# Swapping residues on a nanobody against an Aureimonas DUF6894 protein

The surface this nanobody covered was a patchwork of helix, strand and loop, with greasy side chains lying alongside acidic and polar ones. It belonged to a DUF6894 domain-containing protein from Aureimonas, and the sequence used may be just one domain of it. Every structure and binding outcome here was computed, not measured.

Target sequence: MRYFLHLIQTYETVRDPEGSVHPNLADARGEAVDAARQMMSGAVRGGWDISDWAIEIADEHGVILDRLPFSSTLRPAERAASSPSPDADREVAAETNR

Starting nanobody: QVQLVESGGGLVQAGGSLRLSCAASGLRISWLTLGWFRQAPGKEREFVAAIDTDGSTKYADSVKGRFTISRDNSKNTQYLQMNSLKPEDTAVYYCAAQPGGISEYADDYWYWGQGTQVTVSS

In silico complex, binder last:
Amino acid sequence: MRYFLHLIQTYETVRDPEGSVHPNLADARGEAVDAARQMMSGAVRGGWDISDWAIEIADEHGVILDRLPFSSTLRPAERAASSPSPDADREVAAETNR
Amino acid sequence: QVQLVESGGGLVQAGGSLRLSCAASGLRISWLTLGWFRQAPGKEREFVAAIDTDGSTKYADSVKGRFTISRDNSKNTQYLQMNSLKPEDTAVYYCAAQPGGISEYADDYWYWGQGTQVTVSS
């Protein structure tokens, strides 16, 4: 299906004119999460706080399917009590107490 | 990881033309202001051109009327068409991107390419 990821900034919206094809909404949300984190990473290095931005995911009819606040893509910086690592990319036994 | 990769540089005679490309990966450019900067040996990096998300553009005075910046969001690529080239256009050209409005200040750009050499001979 075709999904449209609109960038909601503080005072304006940057629309996605072409959309992108994803097998389902969860896959489209995955792109939105990755994009939000990438943009916040760049913003932090420049001293900018853009955590109040969002991505709206719409269908080809303009129906809003989801709204993803940038801040919602961030996890608390707490150590996981039981997890083997923060995600599946956990590497090696050399990991320190984080 | 966001990457920008320039191509299309080379040696060209004065009065000639070149078209630079900058392919982006890791983030869609449709949300970004895109820019070109250049740096000649021993000189400070200088602004060349920028294009906003709505297609609005800005050019350095030294290139107005000769250079045209454009974008193709479907290919995640920006371009710099360089016509009527002069020896003083000789430099390394860098593409750049950032999510704010048009800026001629390099410090406002978040993502940078590695650069492509343009040499204009007399």

Numbering runs sequentially along each chain, with no antibody scheme applied.

In the starting model, the nanobody's CDR1 loop laid L27 against the target's helical A35 and M39, while R28 reached the target's D16, S20 and E31. The binder's W31 spanned strand and helix, touching L5, L7, V14, A35, M39 and I55. From CDR2, T53 rested on the target's V14. In CDR3, P99 met the target's Q9, M39 and W53, W110 covered M39, G42, A43, W48 and I50, and Y111 hydrogen-bonded to the backbone of Q38.

A script chose the swaps, all on the nanobody. Each trial was built on and compared with the best design so far, called the baseline.

## Trial 1: W31V and Y111L

Applied to the baseline, W31V in CDR1 and Y111L in CDR3 were predicted to disfavor binding heavily. The variant could not be placed reliably on the target, leaving no new contacts to read. Valine is far too short to fill a tryptophan's space, and leucine lacks tyrosine's hydrogen-bonding hydroxyl. Either loss could have mattered, and the starting design stayed the baseline.

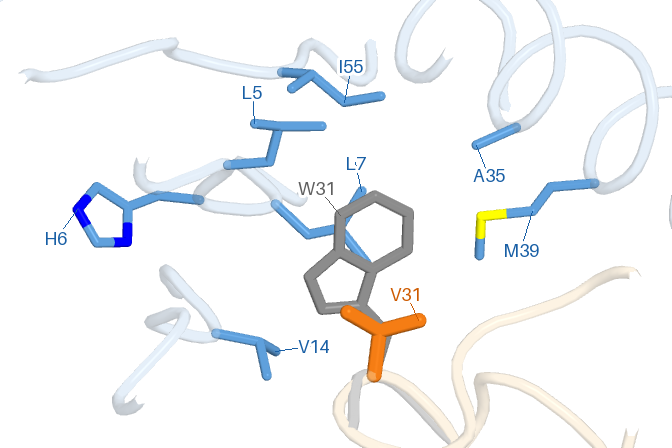
W31V laid onto the earlier design's pose, with the old side chain gray, the new one orange and target residues, including L5, L7 and M39, blue. Dashes in these pictures mark polar contacts in a single prediction; the description keeps to bonds found in a majority of the models.

## Trial 2: G100L

Predicted binding after G100L was much stronger. The CDR3 glycine had made no lasting contact, whereas leucine nestled against the target's W48 and W53. The binder's R28 also picked up contact with the target's L5. A branched hydrocarbon suits tryptophan rings well, so the gain probably came from burying greasy surface that glycine had left uncovered. G100L was carried forward into the new baseline.

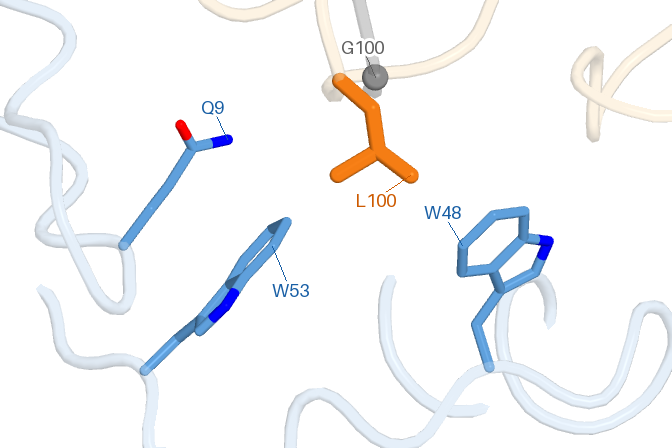
G100L with the target's Q9, W48 and W53.

## Trial 3: W31Y and Y105R

Relative to the baseline, W31Y and Y105R made the nanobody a roughly equivalent binder in the model. Tyrosine at 31 kept the hydrogen bond to the backbone of the target's L5 and still pressed against L7, M39 and I55, though it no longer packed against L5 or A35. Position 105, in CDR3, had no consistent contact either way. A different aromatic ring seemed an adequate substitute, but neither swap was kept.

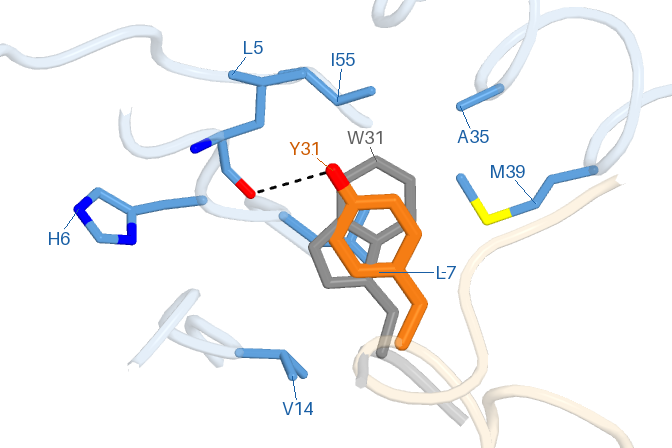
W31Y among target residues including L5, L7, A35, M39 and I55.

## Trial 4: D54R

The computed outcome of D54R was no real change in binding. The CDR2 aspartate had not engaged the target, while arginine formed a salt bridge with the target's E12. Salt bridges exposed to water often earn little, because both charges are already well solvated, and that may have applied here. The baseline kept D54.

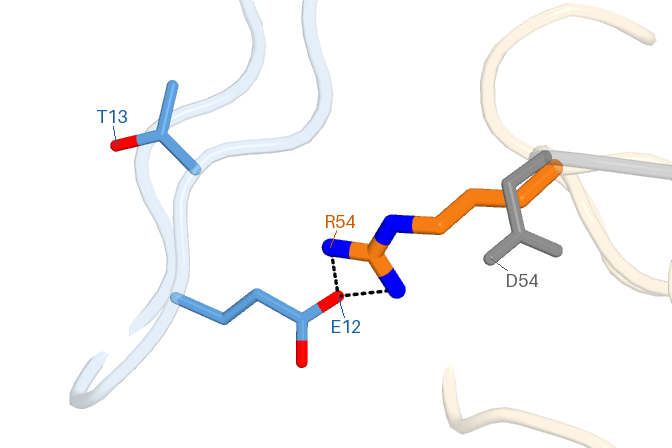
D54R beside the target's E12 and T13.

## Trial 5: G55D

The G55D variant was expected to bind about as well as the baseline. Neither glycine nor aspartate at this CDR2 position held a contact with the target, so the added charge apparently had nothing to act on. The swap was dropped.

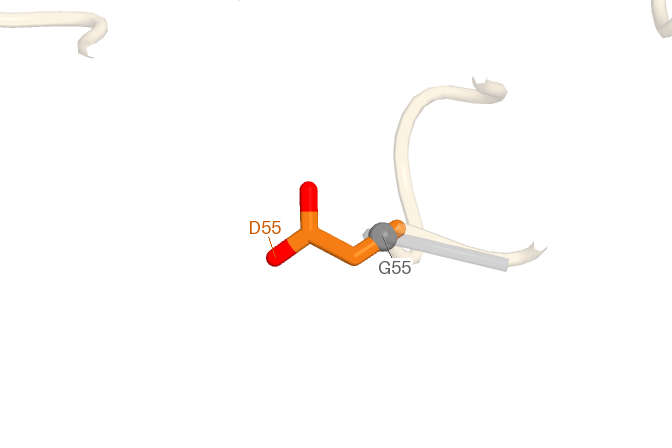
G55D, with no target residue near enough to be drawn.

## Trial 6: P99R

P99R, applied to the baseline, strongly disfavored binding in the prediction. The CDR3 proline had hydrogen-bonded through its backbone to the target's Q9 and leaned on M39 and W53. Arginine still touched M39 and W53, hydrogen-bonded to Q9, reached L7 and formed a salt bridge with E12. Elsewhere, the binder's W110 lost the target's W48.

Those contacts did not readily explain so large a drop. One possibility is that a long, charged side chain was costly to squeeze among greasy neighbors. The baseline stood.

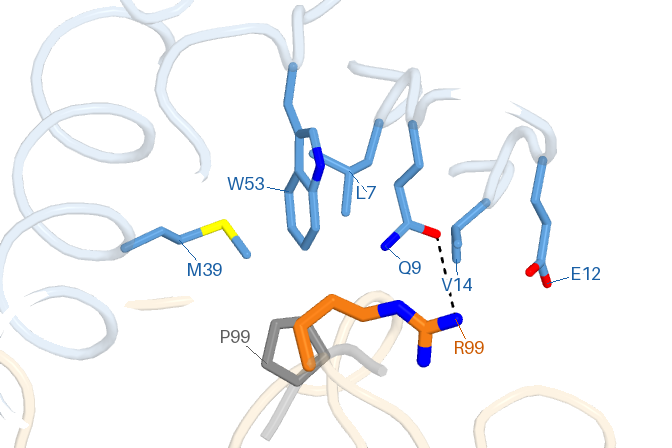
P99R with target residues including L7, Q9, E12, M39 and W53.

## Trial 7: L27G

Modelled binding after L27G was much weaker. Leucine had sat against A35 and M39 on the target's helix, and glycine merely grazed Q38. The binder's R28 also lost its hydrogen bond to the target's S20, although its Q1 gained a backbone hydrogen bond to Q38. Removing the side chain probably uncovered a hydrophobic patch and may have loosened CDR1. L27 stayed.

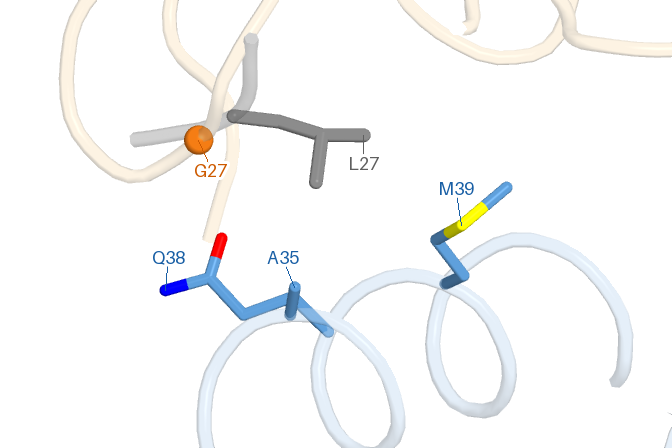
L27G next to the target's A35, Q38 and M39.

## Trial 8: L27N

Compared with the baseline, L27N made the nanobody a poorer predicted binder. Asparagine is close to leucine in size, yet it only brushed the target's A35, Q38 and M39. The loss was smaller than with glycine, suggesting that some bulk helped but that a polar amide was a poor partner for alanine and methionine. The baseline was unchanged.

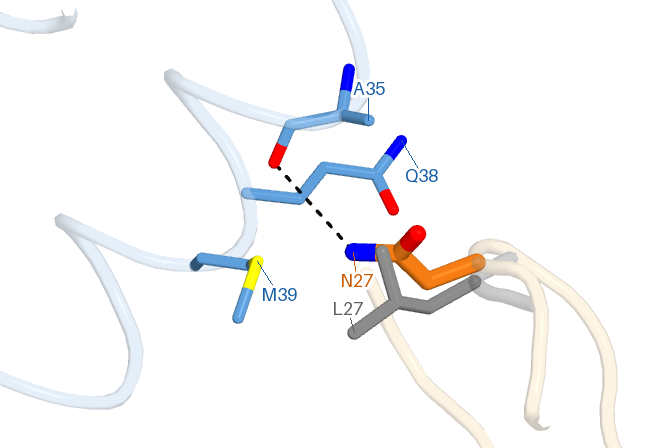
L27N alongside A35, Q38 and M39 of the target.

## Trial 9: W31Y and D54R

The predicted outcome of pairing W31Y with D54R was essentially unchanged binding. Tyrosine behaved as before, holding the backbone hydrogen bond to the target's L5 and packing against L7, M39 and I55. This time R54 only skimmed the target's T13, with no bridge to E12, and the binder's R28 slipped off L5. Since D54R alone had been neutral, tyrosine again looked like an even trade for tryptophan. Neither swap was adopted.

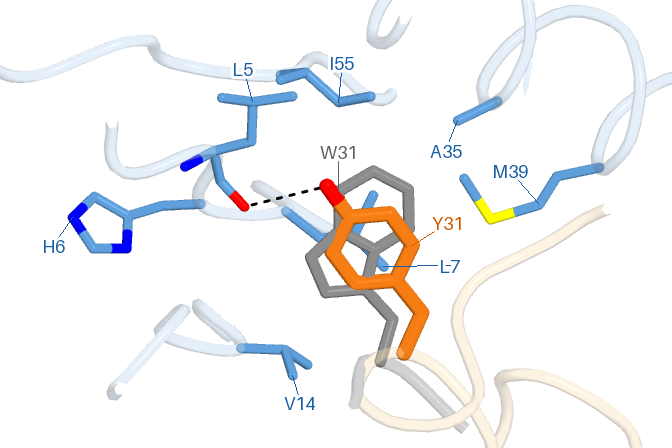
W31Y in the double variant, near target residues including L5, L7, M39 and I55.

## Trial 10: D108T

The D108T variant was computed to hold the target about as tightly as the baseline. The CDR3 aspartate had only just reached the target's W48, and threonine made no persistent contact. The binder's Q1 gained a backbone hydrogen bond to the target's Q38, with no evident benefit. Position 108 appeared peripheral, and D108 remained.

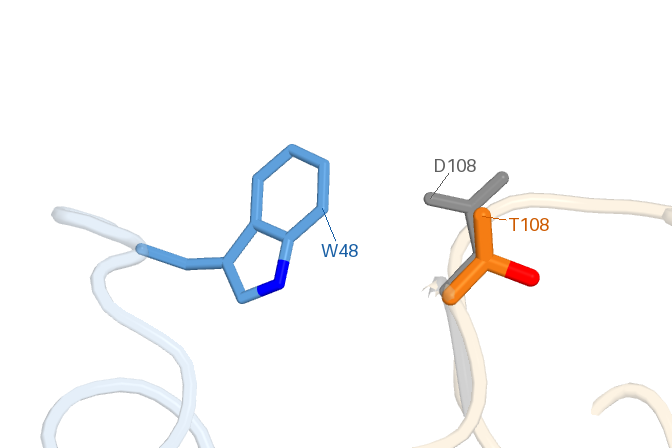
D108T near the target's W48.

## Trial 11: G26N and L27F

Applied together to the baseline, G26N and L27F were predicted to disfavor binding. In the baseline, G26 of CDR1 made a backbone hydrogen bond to the target's Q38, which asparagine reduced to a glancing touch. Phenylalanine at 27 kept leucine's contacts with A35 and M39 and added Q38. The lost bond or an awkward fit of the larger ring could have been responsible, and this trial could not separate them. Both swaps were discarded.

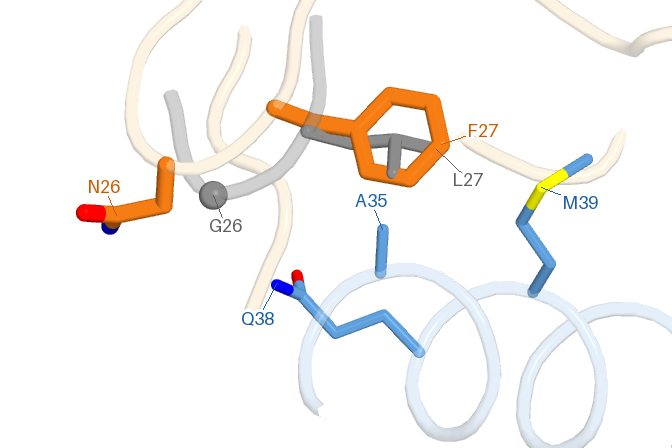
G26N and L27F with the target's A35, Q38 and M39.

## Trial 12: G26L

Binding after G26L was predicted to be about the same. Leucine also gave up the backbone hydrogen bond to the target's Q38 and made only faint contact with it. That bond therefore seemed dispensable, which cast some suspicion on L27F in the previous trial, although asparagine at 26 was never tested alone. The baseline retained G26.

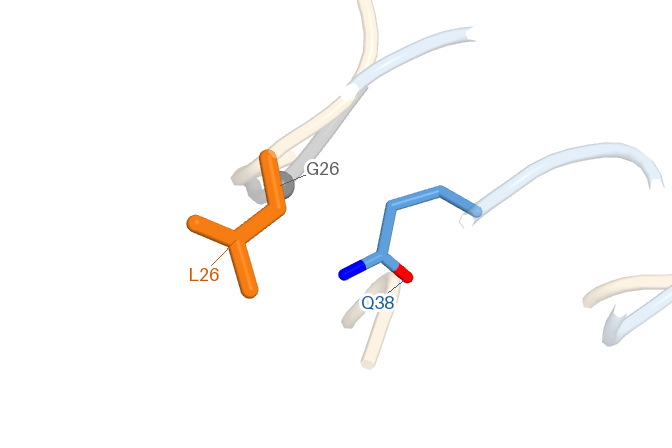
G26L beside the target's Q38.

## Trial 13: R28N

Relative to the baseline, R28N left the nanobody a poorer binder in the model. Arginine had formed salt bridges with the target's D16 and E31, hydrogen-bonded to S20 and lain against L5. Asparagine sustained none of this, presumably because it was both too short and uncharged. R28 was kept.

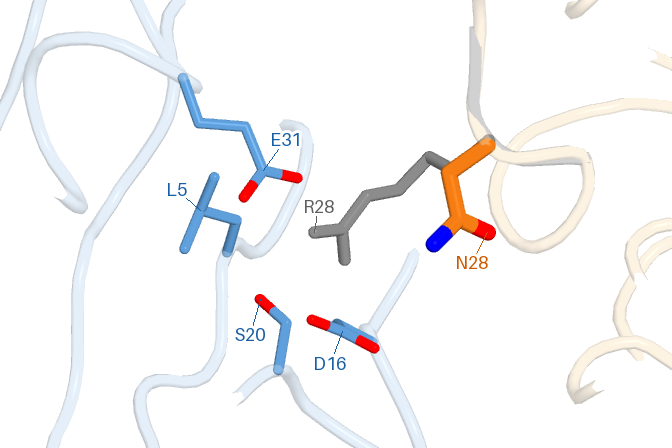
R28N with the target's L5, D16, S20 and E31.

## Trial 14: L100D and Y111D

The modelled outcome of L100D with Y111D was a large loss of binding. Aspartate at 100 abandoned the target's W48 and W53. At 111, tyrosine's packing against the target's G42 gave way to a salt bridge with R45. Losing the leucine that had helped so much in trial 2 was a likely contributor, but the two swaps' shares could not be told apart. The baseline held.

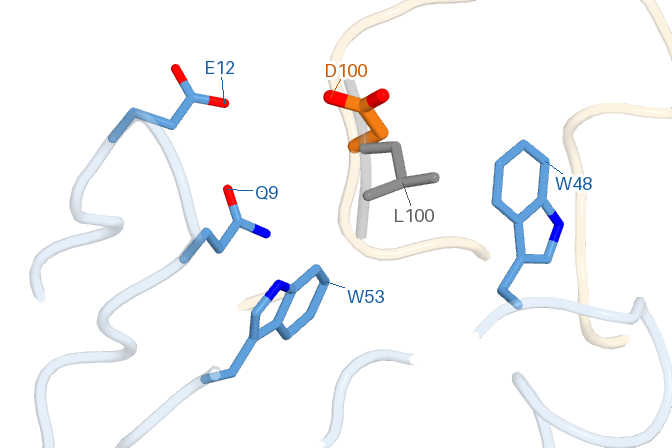
L100D with the target's Q9, E12, W48 and W53.

## Trial 15: W31F and P99A

The variant carrying W31F and P99A was expected to bind more tightly than the baseline. Phenylalanine lost tryptophan's hydrogen bond to the target's L5 backbone but still packed against L5, L7, A35, M39 and I55. Alanine kept the backbone hydrogen bond to the target's Q9 and the contact with W53, while letting go of M39.

No contact was gained, so the contacts alone did not explain the improvement. Smaller side chains may have let the loops settle more comfortably, but neither swap was isolated. Both joined G100L in the new baseline.

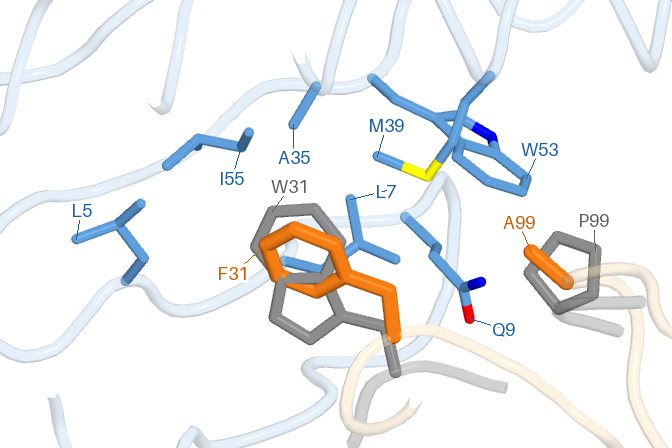
W31F and P99A among target residues including L5, L7, Q9, M39 and W53.

## Trial 16: R28Y

On the new baseline, R28Y was computed to disfavor binding sharply. Tyrosine touched the target's L5, D16 and E31 and hydrogen-bonded to D16 and S20, but could not reproduce arginine's salt bridges. The binder's L27 also lost the target's A35 and M39, and F31 lost A35, while Y111 gained a hydrogen bond to the backbone of G42. As with asparagine, the missing charge probably hurt, and the rigid ring may additionally have nudged CDR1 off the helix. The swap was not kept.

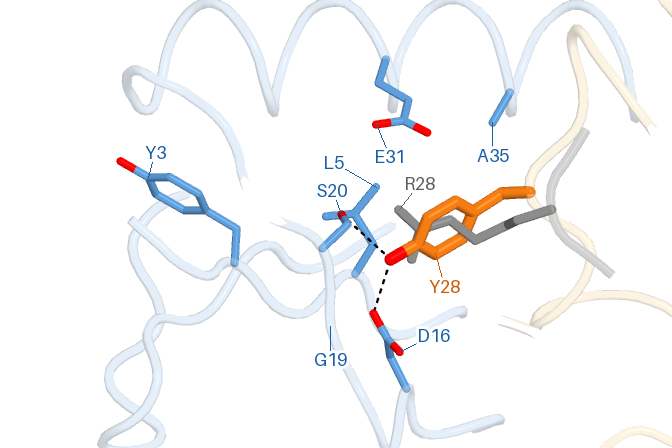
R28Y with target residues including L5, D16, S20, E31 and A35.

## Trial 17: F31M

Predicted binding after F31M was weaker. Methionine kept the target's L7, A35 and M39 but lost L5 and I55. The binder's R28 also lost its contacts with L5 and S20, though framework residue S74 gained a backbone hydrogen bond to the target's E18. A slim, flexible chain apparently filled this site less well than a flat ring, and F31 stayed.

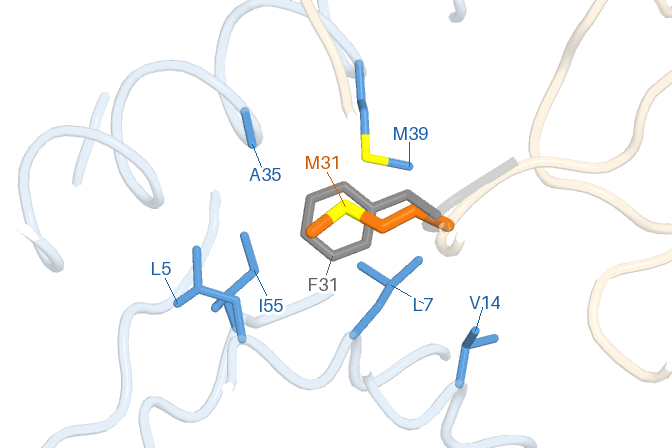
F31M among target residues including L5, L7, A35, M39 and I55.

## What this target wants from a binder

The best design came from trial 15 and carried W31F, P99A and G100L. It was predicted to bind far better than the starting nanobody, with a confidently modelled interface.

Final nanobody: QVQLVESGGGLVQAGGSLRLSCAASGLRISFLTLGWFRQAPGKEREFVAAIDTDGSTKYADSVKGRFTISRDNSKNTQYLQMNSLKPEDTAVYYCAAQALGISEYADDYWYWGQGTQVTVSS

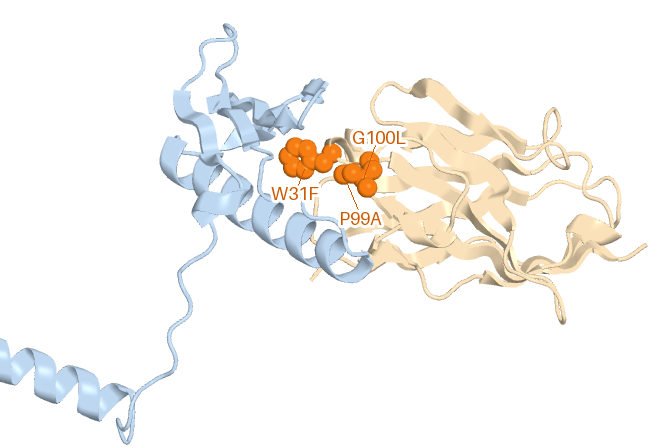
The whole final complex, with the target pale blue, the binder pale orange and the side chains that differ from the start as orange spheres.

In CDR1, the predictions favored leucine at 27 against the target's A35 and M39, and arginine at 28 between the target's D16 and E31. Position 31 suited an aromatic ring spanning strand and helix, with phenylalanine in the best design.

In CDR3, they favored a compact residue at 99, its backbone bonded to the target's Q9, and leucine at 100 against W48 and W53. The binder's W110 and Y111 covered the helix around the target's G42, and V2 and T53 touched Q38 and V14, respectively. None of these was changed alone, so their importance rests mainly on their contacts. The swaps tried at 54, 55, 105 and 108, like leucine at 26, appeared to matter little.

The predictions argued against glycine or asparagine at 27, losing the charge at 28, methionine at 31, arginine at 99 and leaving the target's two tryptophans uncovered at 100. New salt bridges never came with a predicted gain. The favored binder kept the arginine it already had and fitted well-sized hydrophobic side chains to the target's greasy surface.